# Nanobody design against a cupin domain

A glutamate that follows a proline in a helix is the landmark of this site on the target, a cupin domain protein from Eubacteriales. The binder is a nanobody (VHH). None of the designs has been made or tested: structures and binding outcomes alike are computed.

Target sequence: MYRRQEDIRVRNVEHLKDGDGTLTFYDWLLPEEAPGHGKVFSKLVIPKGCSIGYHEHDGEFETYYVLSGEALVNDNGKELILHPGDMHMCQSGAGHGVRNEKEEDLVMMIMILHELSEQDKGSNQE

Starting binder: QVQLQESGGGLVQAGGSLRLSCAASGSTSGIEYMGWYRQAPGKQREFVAISGSTRNVPAGSVKGRFTISRDNAKNTVYLQMNSLEPEDTAVYYCNVFIIYPDYWGQGTQVTVSA

Predicted starting complex, target first:
């Protein structure tokens, strides 16, 4: 399968994870196109002063790959600056957030994938 | 927050049918997909079917026997299970995704006797 740019689903999301501003998602895959493997497969545009608020992942992990601009990442309480070609991954059980403090748009490819976690290997035994 | 209510499980003979339902209530705007997973004793939880924005997809192991459908007016997903086999015995979980977090039902038992 393939998808042309004009057929990509576009979503505007305000205050994601209590972050600032409006972010634009370009979903190059939908969850039903990778069924059971993950839930977010997108190009993400973060304008000046916008952010994804700090949040945690459980049973999943999230990757960022910077295409253009500059990312100020809070990686489990440690600040990092990422440039085009750099990557970041937030593991299950950790937290992260990201902010664009520059004039240029921050553009990243992002994925949230399901982990073969202790929950996936064991019973859900509450 | 979203509440999920599952129903339709039970005991059935091999070759029989069951229809599972899961109704979502509460803050249901923005649901991305609804789906079903199952977990047999001593096994990992496995994907059964997903009803997404563009299409419905069953897992390969149940394709042709199980059909997922959704009633958007009721925010309810259904799993029609036909030609049931003892290997289908499991707890079946409803799953609903709104950007964050995922929501899971408590599960409904399906038992298929020989």
């Amino acid at each position: 399968m393939y998808r042309r740019q004009e057929d990509i689903r576009v979503r505007n999301v305000e205050h994601l994870k209590d972050g600032d501003g409006t972010l634009t998602f370009y979903d190059w895959l939908l969850p039903e196109e990778a069924p059971g493997h993950g839930k977010v497969f997108s190009k993400l545009v973060i304008p000046k002063g916008c952010s994804i608020g700090y949040h945690e992942h459980d049973g999943e992990f999230e990757t960022y790959y910077v295409l253009s601009g500059e990312a100020l990442v809070n990686d489990n309480g440690k600040e990092l600056i990422l440039h085009p070609g750099d990557m970041h991954m937030c593991q299950s059980g950790a937290g992260h957030g990201v902010r664009n403090e520059k004039e240029e748009d921050l553009v990243m490819m992002i994925m949230i994938l399901h982990e073969l976690s202790e929950q996936d290997k064991g019973s859900n035994q509450e | 927050q979203v509440q999920l209510q599952e129903s339709g499980g039970g005991l059935v003979q091999a070759g029989g049918s069951l229809r599972l339902s899961c109704a979502a209530s509460g803050s249901t705007s923005g649901i991305e997909y609804m789906g079903w997973y199952r977990q047999a004793p001593g096994k990992q939880r496995e994907f059964v079917a997903i009803s997404g924005s563009t299409r419905n997809v069953p897992a390969g192991s149940v394709k042709g026997r199980f059909t997922i459908s959704r009633d958007n007016a009721k925010n309810t997903v259904y799993l029609q299970m036909n030609s049931l086999e003892p290997e289908d015995t499991a707890v079946y979980y409803c799953n609903v995704f709104i950007i964050y977090p995922d929501y899971w039902g408590q599960g409904t038992q399906v038992t298929v006797s020989a």

Numbering runs sequentially along each chain rather than following an antibody scheme. Mutations are always in the binder, and each mutant is compared with the baseline, the best design so far. The first baseline is the starting binder, which has no reliably modelled position on the target.

## 1. Positions 53 and 102

Carrying S to G at position 53 (CDR2) and D to W at position 102 (CDR3), the binder is predicted to attach less firmly. The mutations remove a hydroxyl and replace a negative charge with a large ring. Neither design docks convincingly, so contacts cannot explain the difference.

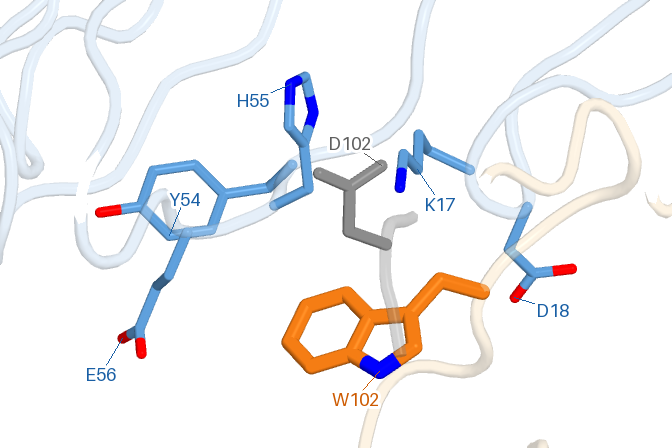
D to W at position 102 near target K17, D18 and H55, with the old binder laid onto the new pose (old side chain gray, new orange, target residues blue). Dashes in these pictures mark polar contacts in a single prediction; the text goes by what most predictions agree on, which may be fewer bonds.

## 2. Positions 55 and 100

Pairing R to K at position 55 (CDR2) with Y to L at position 100 (CDR3) compromises predicted affinity. The first keeps a positive charge, while the second gives up a ring and its hydroxyl. Placement remains uncertain, and the starting design stays the baseline.

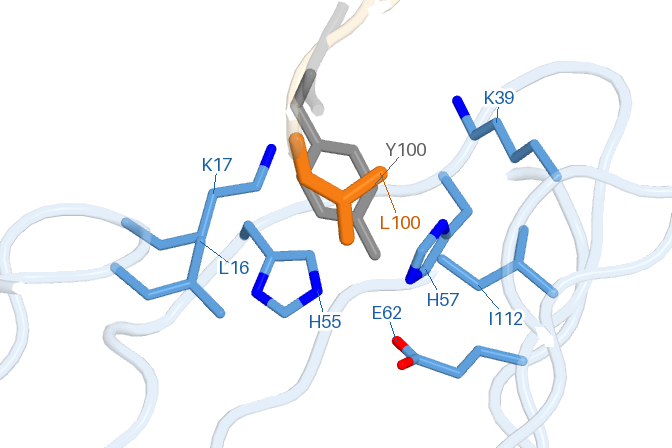
Y to L at position 100, with target L16, K17, E62 and I112.

## 3. Position 55

With R to K at position 55 alone, the binder ends up binding better in the model. A credible pose appears, with the lysine against target E32 and E33. A positive residue suits this acidic helix, though that does not explain why lysine beats arginine. The result also points to the leucine as the liability in mutant 2. This mutant becomes the baseline.

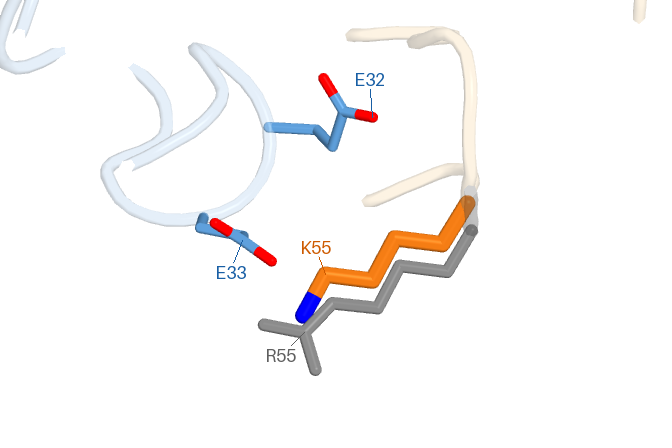
R to K at position 55, with target E32 and E33.

## 4. Positions 97 and 100

If F to W at position 97 and Y to F at position 100 are made in CDR3, the binder is expected to bind much worse. In the baseline, binder F97 rests on target K39 and V40. Binder Y100 lies against target L16, K17 and I112, with a hydrogen bond to E62 and a backbone one to K17. The mutant has no dependable pose; either the larger ring or the missing hydroxyl could be responsible.

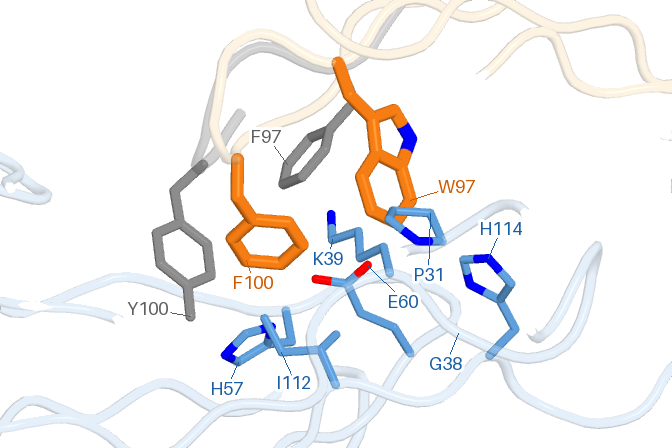
Y to F at position 100 and F to W at position 97, laid onto the earlier pose, with target K39, E60 and I112.

## 5. Positions 53 and 57

The mutant with S to R at position 53 and V to I at position 57, both in CDR2, is predicted to engage the target less strongly than the baseline. The serine hydrogen-bonds to target E32 through both side chain and backbone, and the valine touches target P35. Both replacements are larger and may crowd the site, as the mutant no longer settles into a clear position.

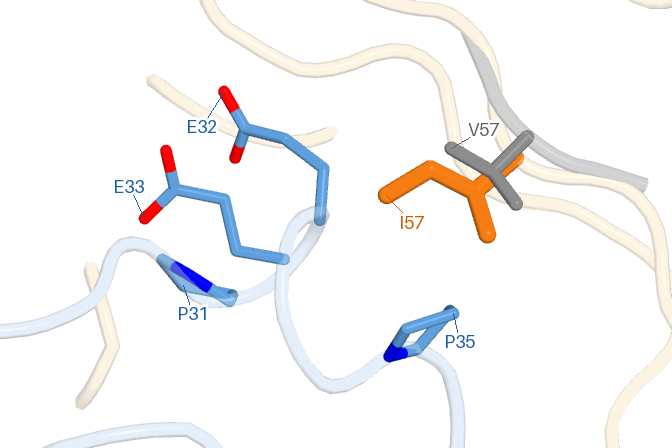
V to I at position 57, laid onto the earlier pose, with target P31, E32, E33 and P35.

## 6. Positions 53 and 101

The predicted effect of S to T at position 53 with P to D at position 101 (CDR3) is strongly positive. Threonine keeps serine's hydrogen bonds to target E32. Where proline only grazed target K17, aspartate forms a salt bridge. Binder Y100 adds packing against target F25 and E62, while binder D102 stops packing on target K39. The new charge pair is a plausible cause, but neither mutation is isolated. Both enter the baseline.

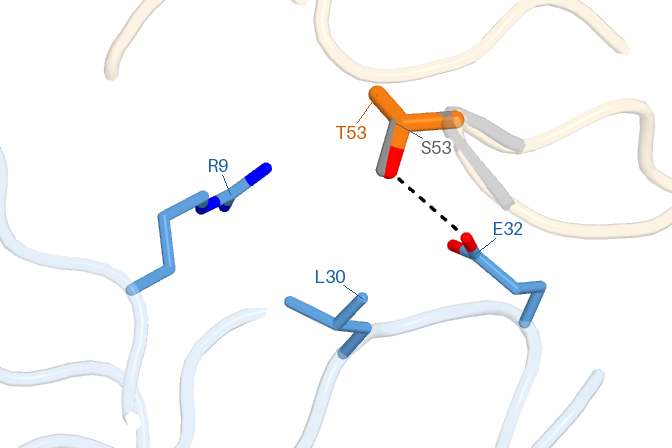
S to T at position 53, with target R9, L30 and E32.

## 7. Positions 54 and 100

Carrying T to A at position 54 (CDR2) and Y to L at position 100, the binder is expected to attach far less firmly. Alanine loses threonine's contact with target L30 and its side-chain hydrogen bond to target E32. Leucine still reaches target L16 and F25, but not V40, E62 or I112. Each mutation removes a bonding hydroxyl, so both may contribute.

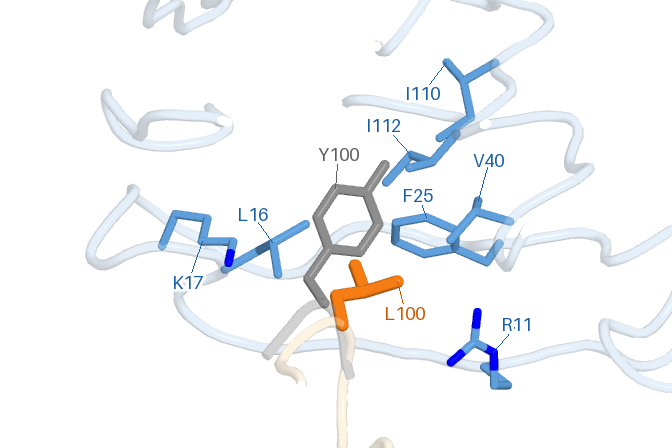
Y to L at position 100, with target L16, F25, V40 and I112.

## 8. Position 33

Changing Y to P at position 33 (CDR1) leaves predicted affinity about the same. Proline keeps the contact with target P31 but loses K39. Binder E32 also loses its salt bridges to target R9 and R11, while new hydrogen bonds join binder T54 to target E33 and the binder I99 backbone to target R11. These shifts may offset one another. The baseline keeps its tyrosine.

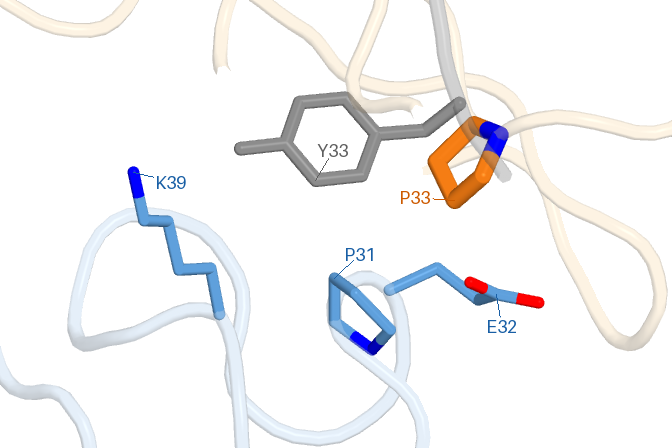
Y to P at position 33, with target P31, E32 and K39.

## 9. Positions 52 and 102

With G to I at position 52 (CDR2) and D to N at position 102, the binder ends up binding much worse in the model. Glycine only brushes target E32, whereas isoleucine presses on target P31 and P35. Asparagine hydrogen-bonds to target K39 and E60, avoiding aspartate's repulsion from E60 but giving up its salt bridge to K39. The pose shifts, and binder F47 in the framework loses target P35. Added bulk at position 52 may be displacing the binder.

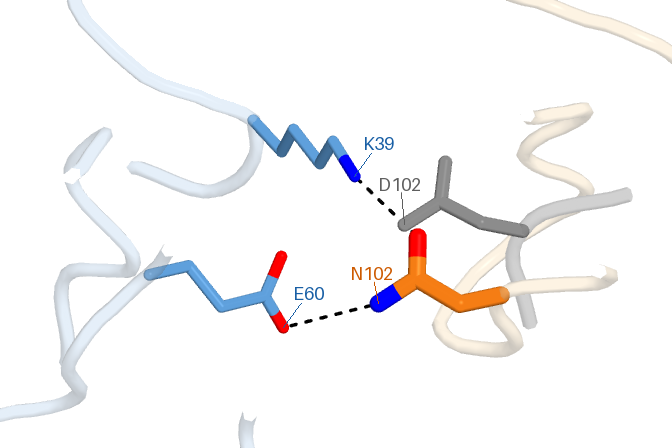
D to N at position 102, with target K39 and E60.

## 10. Positions 50 and 54

If I to Y at position 50 (CDR2) and T to L at position 54 are made, the binder is predicted to bind much worse. Isoleucine spans target P31, E32 and P35, while tyrosine touches only P35. Leucine retains target L30 but has no hydroxyl to offer target E32. Binder Y33, K55 and F97 each lose a contact too, suggesting a poorer fit beyond the mutated sites.

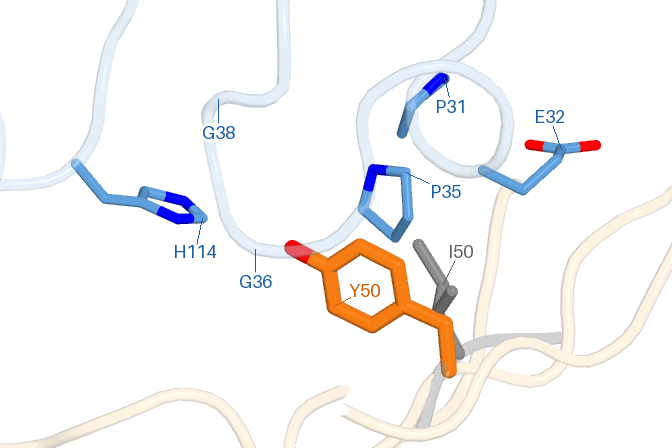
I to Y at position 50, with target P31, E32 and P35.

## 11. Positions 54 and 100

The mutant with T to W at position 54 and Y to N at position 100 is modelled as engaging the target far less strongly than the baseline. Tryptophan lies against target E32 and E33, without threonine's side-chain hydrogen bond. Asparagine bonds to target R11 and still touches F25, but leaves L16, V40, E62 and I112. A small polar side chain seems a poor match for this largely hydrophobic patch, though the two effects cannot be separated.

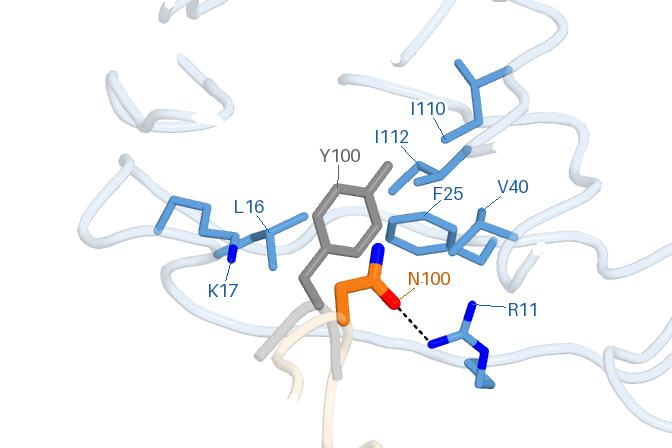
Y to N at position 100, with target R11, L16, F25 and I112.

## 12. Position 50

The computed effect of I to T at position 50 on binding is strongly negative. Threonine keeps target E32 but loses P31 and P35. Binder Y33 also comes away from target K39, and binder F97 from target V40. The position probably needs a larger, more hydrophobic side chain.

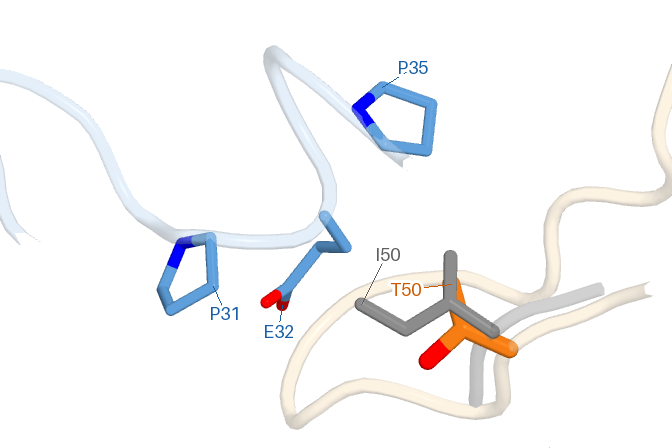
I to T at position 50, with target P31, E32 and P35.

## 13. Positions 53 and 55

Carrying T to L at position 53 and K to R at position 55, the binder is predicted to attach less firmly. Leucine keeps only the backbone hydrogen bond to target E32. Arginine bonds to that residue's backbone but loses lysine's contact with target E33. The result agrees with the preference for lysine in mutant 3, although the lost hydroxyl may also count.

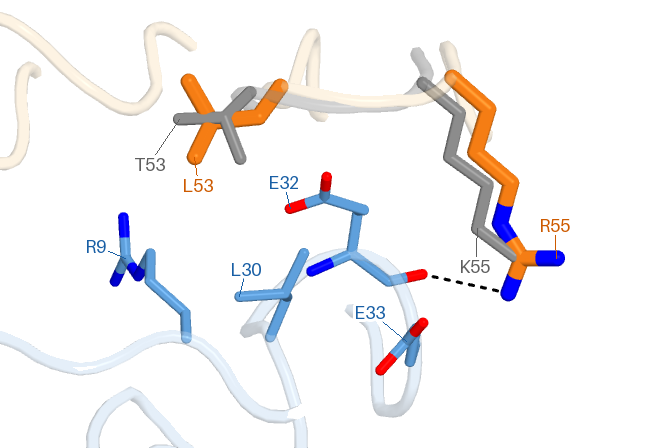
T to L at position 53 and K to R at position 55, with target R9, L30, E32 and E33.

## 14. Positions 50 and 101

Combining I to M at position 50 with D to L at position 101 lowers predicted affinity. Methionine preserves isoleucine's contacts with target P31, E32 and P35. Leucine scarcely reaches target K17, so the lost salt bridge is the likelier cause, consistent with mutant 6.

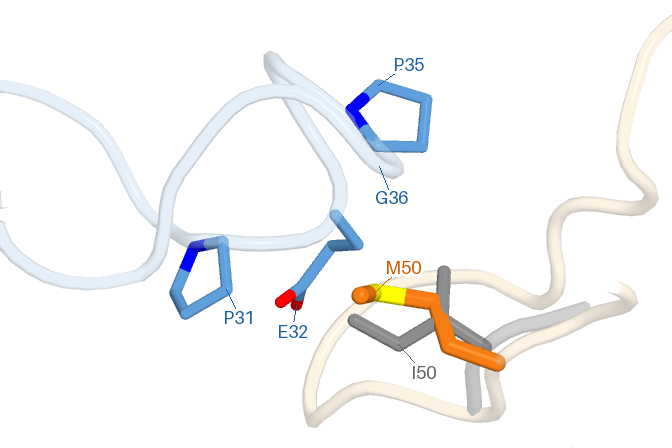
I to M at position 50, with target P31, E32 and P35.

## 15. Positions 33 and 52

With Y to S at position 33 and G to R at position 52, the binder ends up with much worse predicted binding. The baseline has the tyrosine on target P31 and K39 and the glycine close to target E32; the mutant cannot be placed reliably. Since position 33 tolerates proline, suspicion falls on the bulky arginine, though serine is not tried alone.

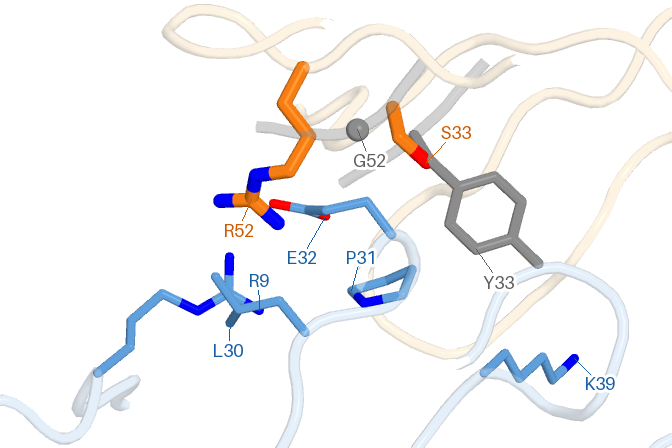
G to R at position 52 and Y to S at position 33, with target P31, E32 and K39.

## 16. Positions 53 and 99

If T to D at position 53 and I to L at position 99 (CDR3) are made, the binder is expected to bind about equally well. Aspartate trades the side-chain hydrogen bond to target E32 for a salt bridge to target R9, perhaps an even exchange. Leucine sits on target V13 as isoleucine does. Neither mutation is carried forward.

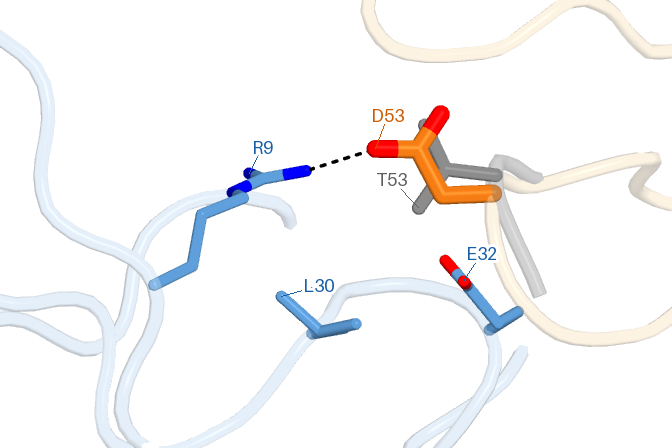
T to D at position 53, with target R9, L30 and E32.

## 17. Position 100

The mutant with Y to K at position 100 is predicted to engage the target less strongly than the baseline. Of tyrosine's contacts, only the backbone hydrogen bond to target K17 survives. Binder I99 picks up target F25, apparently too little to make up for the ring's broad packing and the hydroxyl's bond to target E62.

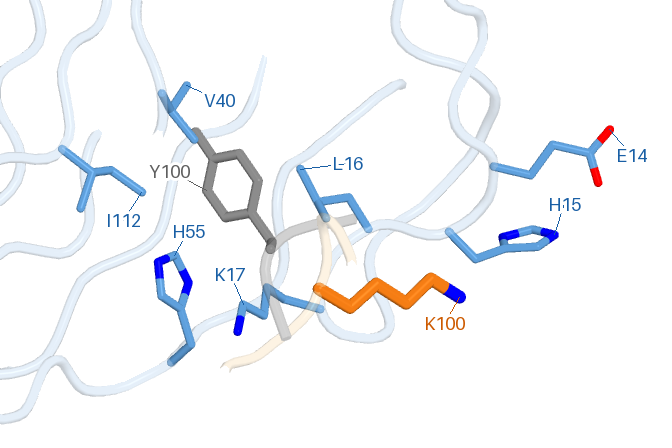
Y to K at position 100, with target L16, K17, V40 and I112.

## 18. Positions 32 and 50

The predicted effect of E to L at position 32 (CDR1) with I to L at position 50 is positive. Binder L32 packs on target R11, replacing salt bridges to R9 and R11. Binder L50 touches only target E32, so contact with the two prolines is evidently dispensable here. Binder V57 gains target E32, the binder I99 backbone bonds to target R11, and binder D102 packs on target K39 again, while binder Y100 loses its backbone bond to target K17. The contacts do not clearly explain the gain or assign it to one mutation. Both are kept.

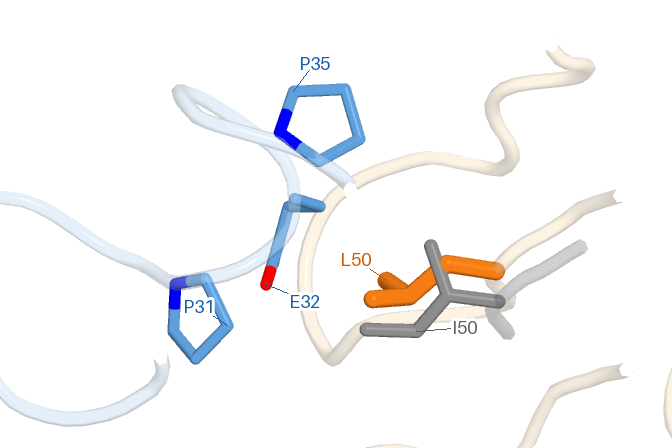
I to L at position 50, with target P31, E32 and P35.

## The final design

Mutant 18 is the best overall, with a confidently modelled interface and far better predicted binding than the start. It carries L32, L50, T53, K55 and D101 as its mutated residues.

Final binder: QVQLQESGGGLVQAGGSLRLSCAASGSTSGILYMGWYRQAPGKQREFVALSGTTKNVPAGSVKGRFTISRDNAKNTVYLQMNSLEPEDTAVYYCNVFIIYDDYWGQGTQVTVSA

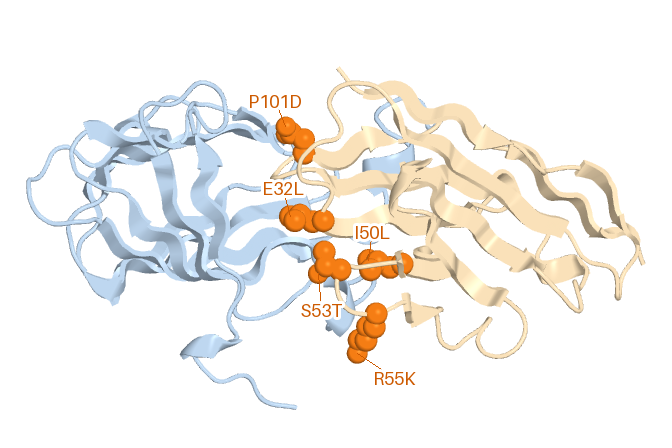
The final complex, with the target pale blue, the binder pale orange and side chains that differ from the start as orange spheres.

## What the target wants

Around target E32, the predictions favor small polar side chains in CDR2: threonine at positions 53 and 54, with aspartate apparently tolerated at 53. They also favor lysine over arginine at 55, glycine at 52, and a medium-sized aliphatic residue such as leucine or isoleucine at 50.

In CDR3, they favor tyrosine at position 100, covering target L16, F25, V40, I110 and I112 while hydrogen-bonding to E62. Aspartates at 101 and 102 pair with target K17 and K39, and the hydrophobic binder residues F97 and I99 cover target V40 and V13. CDR1 looks more permissive, accepting proline at 33 and leucine at 32.

The changes to avoid, on these predictions, are threonine at 50, replacement of the tyrosine at 100, bulk at 52, and loss of the hydroxyl at 54 or the charges at 101 and 102. The first two have support from single mutations; the rest are inferred from paired ones.